# Designing a minibinder against a Eubacteriales GNAT acetyltransferase

The target is a GNAT family acetyltransferase from Eubacteriales. Its sequence: MSENNNIQTALQMIEADINTDESLSLLNELSGSLNHITGNSGESSFSVNDMEDEKSIFVIARSGSKAAGCGAIRRIDDSTGELKRMYAKEQGLGVGTSILNFLENKALEFGYSRLICETRKINAGACSFYIRNGFHIIPNYGKYQGRDEAVCFEIRIR

The site centres on the target helix running from A124 to R132 and the loops flanking it, and extends to the loop around M86.

The starting design, a helical minibinder of 90 residues, is: DDDDDDADDAGDFNDGASPRDARIAYALVHLMNALRYARRAREGKDGDESAARAREYAREFLDFIRKMNPEERDEFLELLRPQLEYDRRR

Co-folded model of the target and the binder:
Amino acid sequence: MSENNNIQTALQMIEADINTDESLSLLNELSGSLNHITGNSGESSFSVNDMEDEKSIFVIARSGSKAAGCGAIRRIDDSTGELKRMYAKEQGLGVGTSILNFLENKALEFGYSRLICETRKINAGACSFYIRNGFHIIPNYGKYQGRDEAVCFEIRIR
Amino acid sequence: DDDDDDADDAGDFNDGASPRDARIAYALVHLMNALRYARRAREGKDGDESAARAREYAREFLDFIRKMNPEERDEFLELLRPQLEYDRRR
Repeated sequence: MSENNNIQTALQMIEADINTDESLSLLNELSGSLNHITGNSGESSFSVNDMEDEKSIFVIARSGSKAAGCGAIRRIDDSTGELKRMYAKEQGLGVGTSILNFLENKALEFGYSRLICETRKINAGACSFYIRNGFHIIPNYGKYQGRDEAVCFEIRIR
Repeated sequence: DDDDDDADDAGDFNDGASPRDARIAYALVHLMNALRYARRAREGKDGDESAARAREYAREFLDFIRKMNPEERDEFLELLRPQLEYDRRR
């Protein structure tokens, strides 16, 4: 069981403007990775306008001066936020979990009672990530209804 | 304007994922979907279609289970319990 292995690679969680060159570069890397895995970039499900809501956030994880990953929450309604644009450049370093923990804390601050997300079934890494982090598989929501290629997850925020 | 390319924005963190973890995750996803479509079929909602989807998911679930060794099956069952409990409460 991994414990406090993050001491050697301290990550800083930085609330970021999604329109910066650094943010756009990370988002482009994610789009390429998703396209390689699924044949679809995922870009159209997320708009810069989603970050204009006061209960939204885009975060960059940095290791030193280097961006290591990103993630976002967009508002669905007063009690529900949706995870978007979750990305870690390198595997096995705890970046994804660190981003998720930060975003769960922001969700609590925003007053959300749950976070939801979607990924493709063929994206086994994302599915495993959410399951191992305590998310529950739920019926597909919103535009994912009736789309068998999608799987949706939920976690309750206390 | 974001209708059709929307499916995968929760990009993969391969942070700790292995072929073993992938098998367990796939088995869970397919089983939970099989159970939900079977419930829909029993309730008469799109009965024939829901039953067909349930059978397809169950078949794929069984394929993943057959590839598991005993340790993987034990972990699968551990992860399955909270999924089933949550699904019943929804």

None of these binders has been made or assayed, so structures and outcomes alike are computed. Each step compares substitutions in the binder with the parent sequence, the best design up to that point.

## 1. D5N and D12Q

Introduced into this binder, D5N and D12Q are predicted to be neutral for binding. Position 5 in helix 1 only grazes the target before and after, while Q12 in the following loop settles more firmly against target I37. Neither is kept.

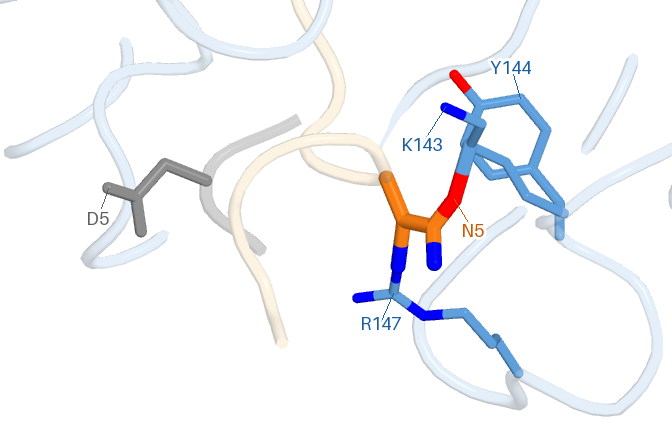
D5N near target K143, Y144 and R147, with the old binder overlaid on the new pose (old side chain gray, new orange, target blue). Each close-up shows one of several predicted models, with close polar atoms joined by dashes; the text goes by what most predictions agree on, which may be fewer bonds.

## 2. A25G and R53K

Consider A25G with R53K. Relative to the parent sequence, predicted affinity is sharply lowered. In helix 2, glycine gives up alanine's packing against target C127 and S128, and neighbouring binder Y26 loses its hold on target I122 and A124. In helix 3, K53 drops the salt bridge to target D148. Either substitution could be responsible, and both are discarded.

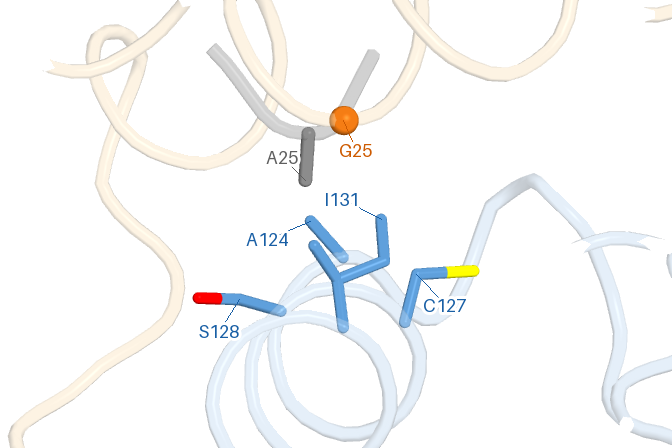
A25G beside target A124, C127, S128 and I131.

## 3. D2N and D9R

Swap in D2N and D9R and the design is expected to bind much like the parent sequence, which stays. Near the N-terminus, position 2 lets go of target S44. Position 9 loses a salt bridge to target K84 but also escapes the like charges of target E82 and E118, so the effects may offset.

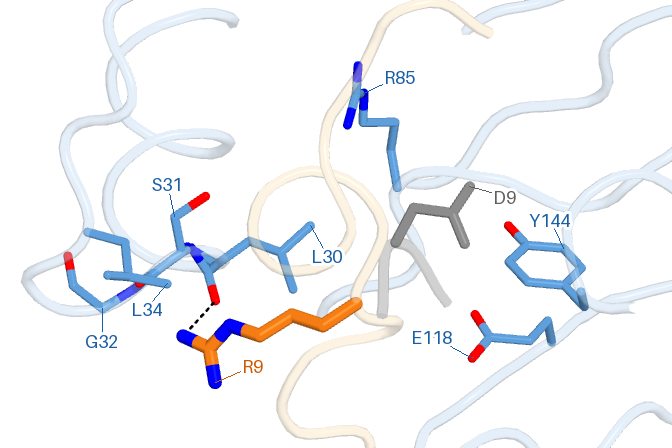
D9R among target L30, L34, R85 and E118.

## 4. D15T and R36E

Should D15T and R36E be made, recognition of the target is predicted to improve. Loop residue 15 exchanges a hydrogen bond to the backbone of target G94 for a faint contact with Q91, and helix 2 residue 36 releases target I138 and P139. These losses do not explain the gain, though new contacts elsewhere may: binder D5, A17 and L28 reach target S44, A124 and I137, respectively. This variant becomes the parent sequence.

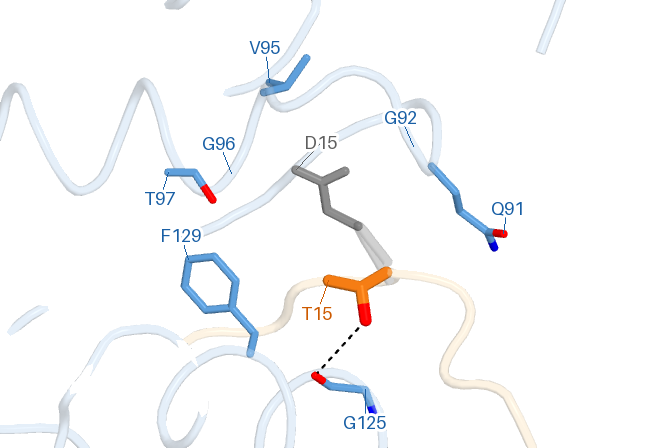
D15T near target Q91, G96 and F129.

## 5. D5L and D6S

Carrying D5L and D6S, the binder is probably no different from the parent sequence in modelled affinity. L5 leaves target S44 for K143 and R120. S6 forfeits a salt bridge to target R147, removes a negative charge near target E118 and E149, and hydrogen-bonds to N40 and R120. This rearrangement of helix 1 is not kept.

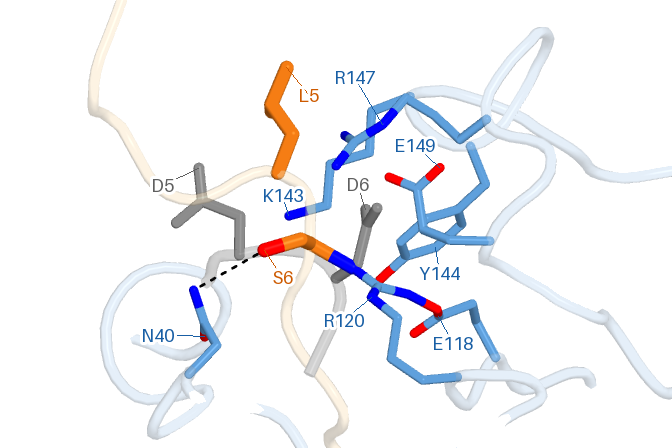
D5L and D6S with target N40, R120, K143 and R147.

## 6. F13M and Y86R

Introduced together, F13M and Y86R are a predicted setback for binding and are dropped. In the loop, M13 occupies the same target pocket as phenylalanine, around M86 and F129. In helix 4, R86 still lies against target H136 but lacks tyrosine's hydrogen bonds to target E154 and R156. That loss is a plausible cause, although neither substitution is tested alone.

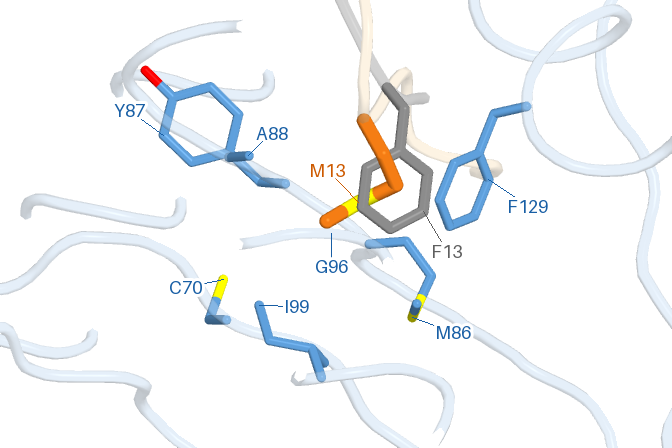
F13M among target M86, Y87, A88, G96 and F129.

## 7. D6S and N14W

Consider D6S with N14W. Computed affinity is neither raised nor lowered. Where loop residue N14 hydrogen-bonds to target Q91, tryptophan spreads over a patch including Y87, A88 and F129. Meanwhile S6 disengages and binder F13 stops packing against target M86, perhaps cancelling any benefit. The parent sequence stands.

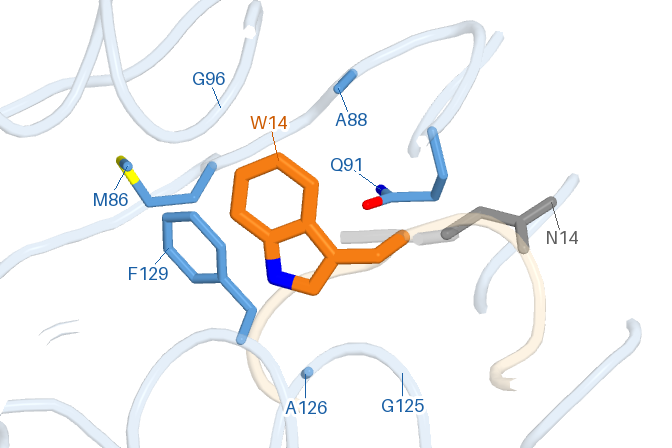
N14W with target A88, Q91, G96, A126 and F129.

## 8. D6S and A10P

Swap in D6S and A10P and predicted binding ends up level with the parent sequence. S6 again loses the bridge to target R147. Proline, which has no backbone NH, gives up loop residue A10's backbone hydrogen bond with target E118 and only brushes L30. Both lost interactions seem dispensable, but the pair is not kept.

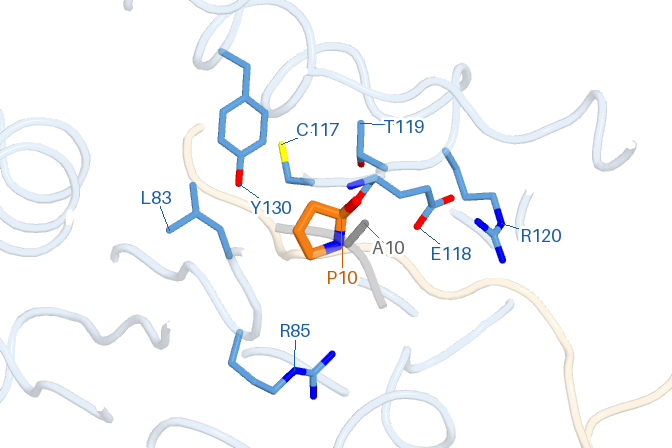
A10P near target R85, E118, R120 and Y130.

## 9. L79R and Q83W

Should L79R and Q83W be made, recognition is predicted to deteriorate severely. In the parent's helix 4, L79 covers target I131, while Q83 rests on target H136 and I137 and hydrogen-bonds to the latter's backbone. The variant cannot be placed reliably, so its contacts are unknown. A charge beside a hydrophobic residue, or a bulky ring replacing an amide, could spoil the fit. Both are rejected.

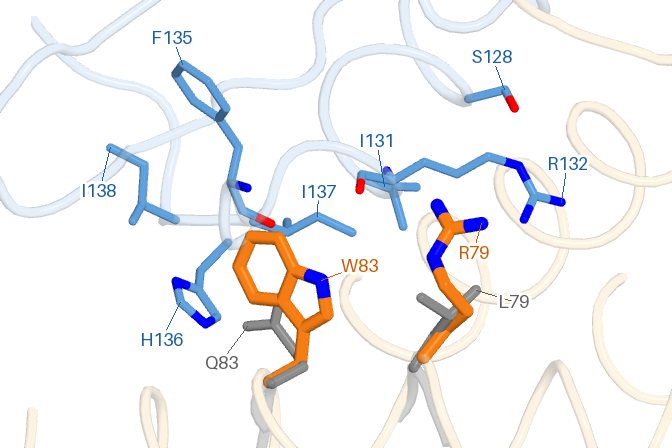
L79R and Q83W overlaid on the earlier design's pose, near target I131, H136 and I137.

## 10. D5Q and N14L

Carrying D5Q and N14L, the binder is expected to match the parent sequence, which is retained. Position 5 moves its hydrogen bond from target S44 to T38. L14 trades target Q91 for M86, Y87, F129 and Y130. As with tryptophan, more hydrophobic contact here brings no evident advantage.

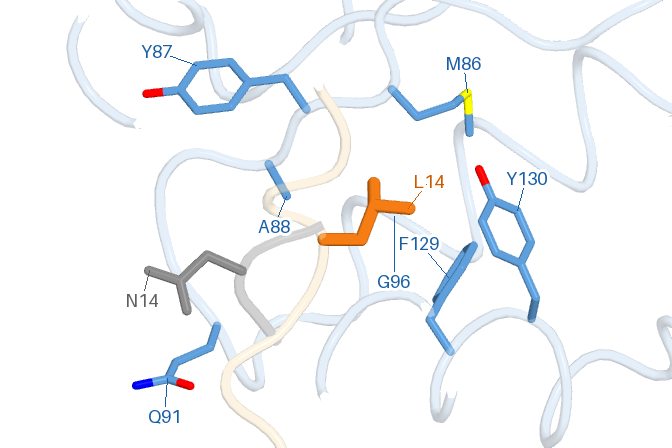
N14L among target M86, Y87, F129 and Y130.

## 11. D6S and D21E

Introduced into this binder, D6S and D21E make a neutral change to computed binding. S6 has no lasting partner. In helix 2, the longer E21 keeps its charge but merely skims target S128 and R132, suggesting that the salt bridge from D21 to R132 is not essential. Neither is adopted.

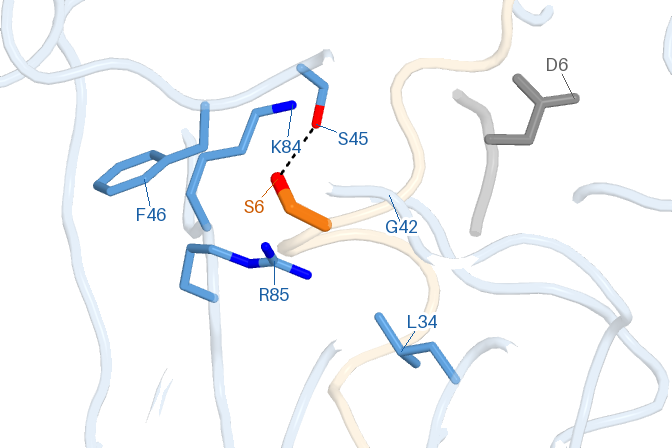
D6S near target L34, S45, K84 and R85, with the old binder overlaid on the new pose.

## 12. D12G and R53K

Consider D12G with R53K. Predicted affinity holds about steady, and the parent sequence remains. G12 loses its packing against target I37, and K53 retains only a glancing contact with target D148. Since R53K is tolerated here, A25G becomes the likelier cause of the drop in step 2.

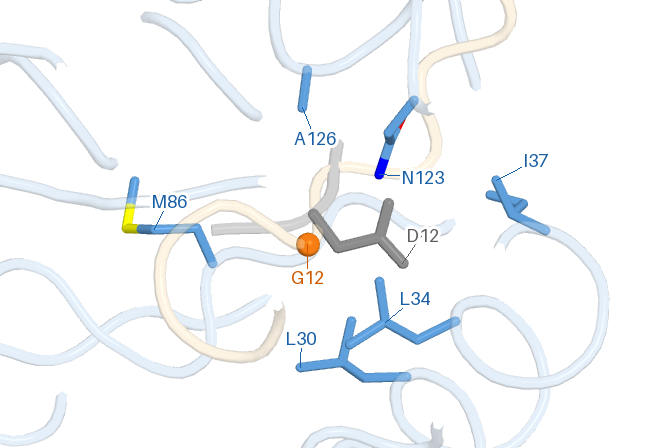
D12G near target L30, L34, I37 and M86.

## 13. D6E and A25L

Swap in D6E and A25L and the design ends up a far weaker predicted binder. E6 replaces the bridge to target R147 with a backbone hydrogen bond to R120. L25 keeps target C127 and S128 and reaches I131, but binder Y26 and L28 lose their packing against target A124 and I131. Because position 6 tolerates serine, the likelier problem is leucine's bulk displacing helix 2. The pair is discarded.

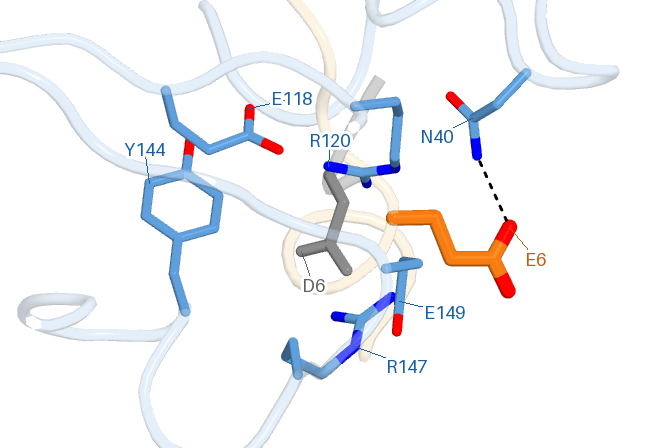
D6E among target E118, R120, R147 and E149.

## 14. D3N and L79V

Should D3N and L79V be made, modelled recognition continues essentially unaltered. N3, in the N-terminal loop, engages target R147 more closely and gains a backbone hydrogen bond. V79 still covers target I131, so a smaller hydrophobic side chain appears sufficient. Neither is carried forward.

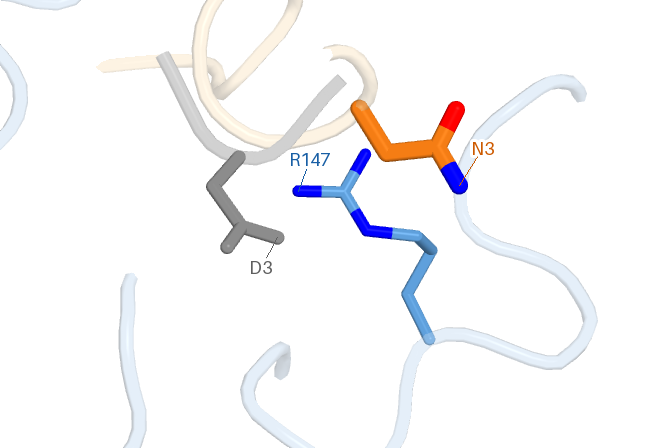
D3N beside target R147, with the old binder overlaid on the new pose.

## 15. E75I and L79Y

Carrying E75I and L79Y, the binder is predicted to be about as strong as the parent sequence, which stays. In helix 4, I75 cannot form glutamate's salt bridge to target R132, and binder D21 loses its own as well. Y79 spans target I131 and R132, possibly compensating. Size alone therefore seems no obstacle at position 79.

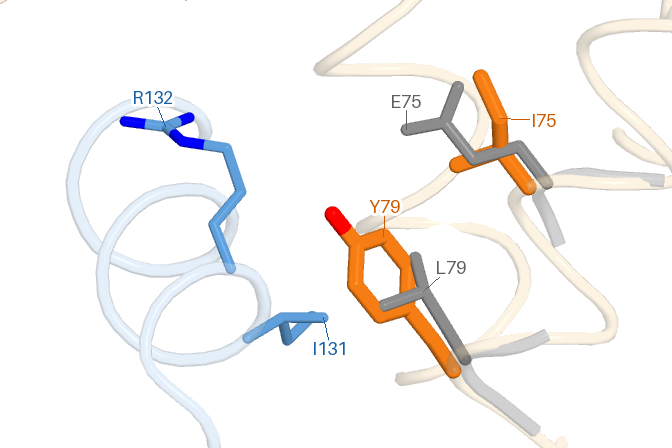
E75I and L79Y beside target I131 and R132.

## 16. A17L and V29F

Introduced together, A17L and V29F are a major setback for predicted binding and are rejected. In the parent, loop residue A17 sits against target A124, and helix 2 residue V29 nestles among target K121, I137 and V151. No dependable model of the variant complex emerges. Both side chains grow, so crowding at either position is plausible.

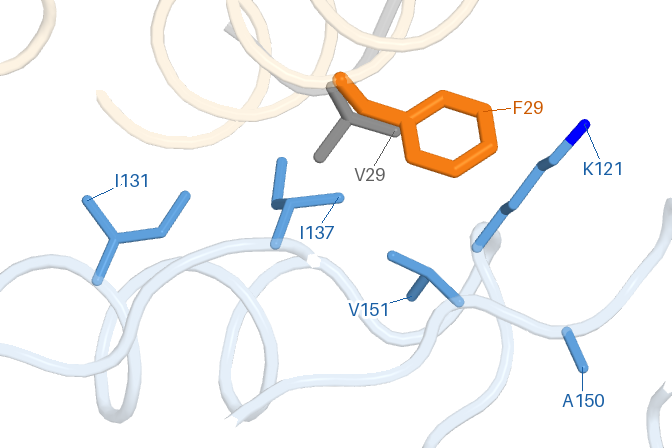
V29F among target K121, I131, I137 and V151.

## 17. A7R and L28V

Consider A7R with L28V. Relative to the parent sequence, predicted affinity is raised, and both are kept. Position 7 in helix 1 stays peripheral, brushing target E43 and S45 instead of T38 and R120. In helix 2, V28 keeps target I131 but releases I137, while binder N14, Y26 and V29 gain packing against target Y87, I122 and C127, respectively. The shorter side chain may let helix 2 seat more closely, though R7 could also contribute.

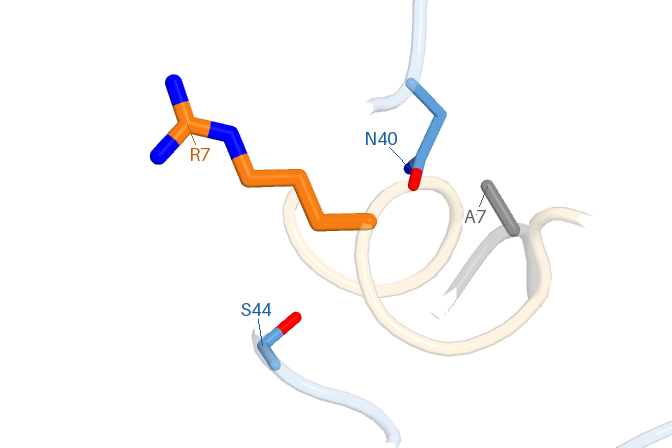
A7R near target N40 and S44, with the old binder overlaid on the new pose.

## The resulting design

The best design carries A7R, D15T, L28V and R36E. It is predicted to bind better than the start, with a confidently modelled interface. Its sequence: DDDDDDRDDAGDFNTGASPRDARIAYAVVHLMNALEYARRAREGKDGDESAARAREYAREFLDFIRKMNPEERDEFLELLRPQLEYDRRR

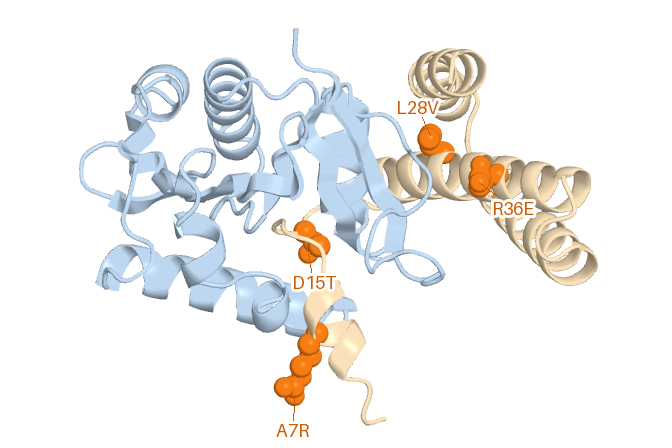
The whole final complex, with the target pale blue, the binder pale orange and the side chains changed from the start as orange spheres.

## What this target wants from a binder

The predictions favor compact side chains where binder helix 2 meets the target: alanine at 25 against target C127 and S128, valine at 28 on I131, and valine at 29 by K121. Alongside them, binder Y26 hydrogen-bonds to the backbone of target I122, and binder A17 meets A124. Variants that enlarge 17 and 29, or give 25 glycine or leucine, fare much worse.

On helix 4, the favored pattern is leucine, valine or tyrosine at 79 over target I131, glutamine at 83 for the backbone of target I137, and tyrosine at 86 for target H136 and E154. In the loop, binder F13 fills the pocket at target M86 and F129. The pairs L79R with Q83W and F13M with Y86R are best avoided.

Because substitutions always come in pairs, these individual preferences are inferences. The acidic N-terminal region, position 14 and the salt bridges from 21, 53 and 75 appear forgiving, so the predictions favor preserving the close fit of helix 2 and the hydrogen bonds of helix 4 ahead of adding peripheral contacts.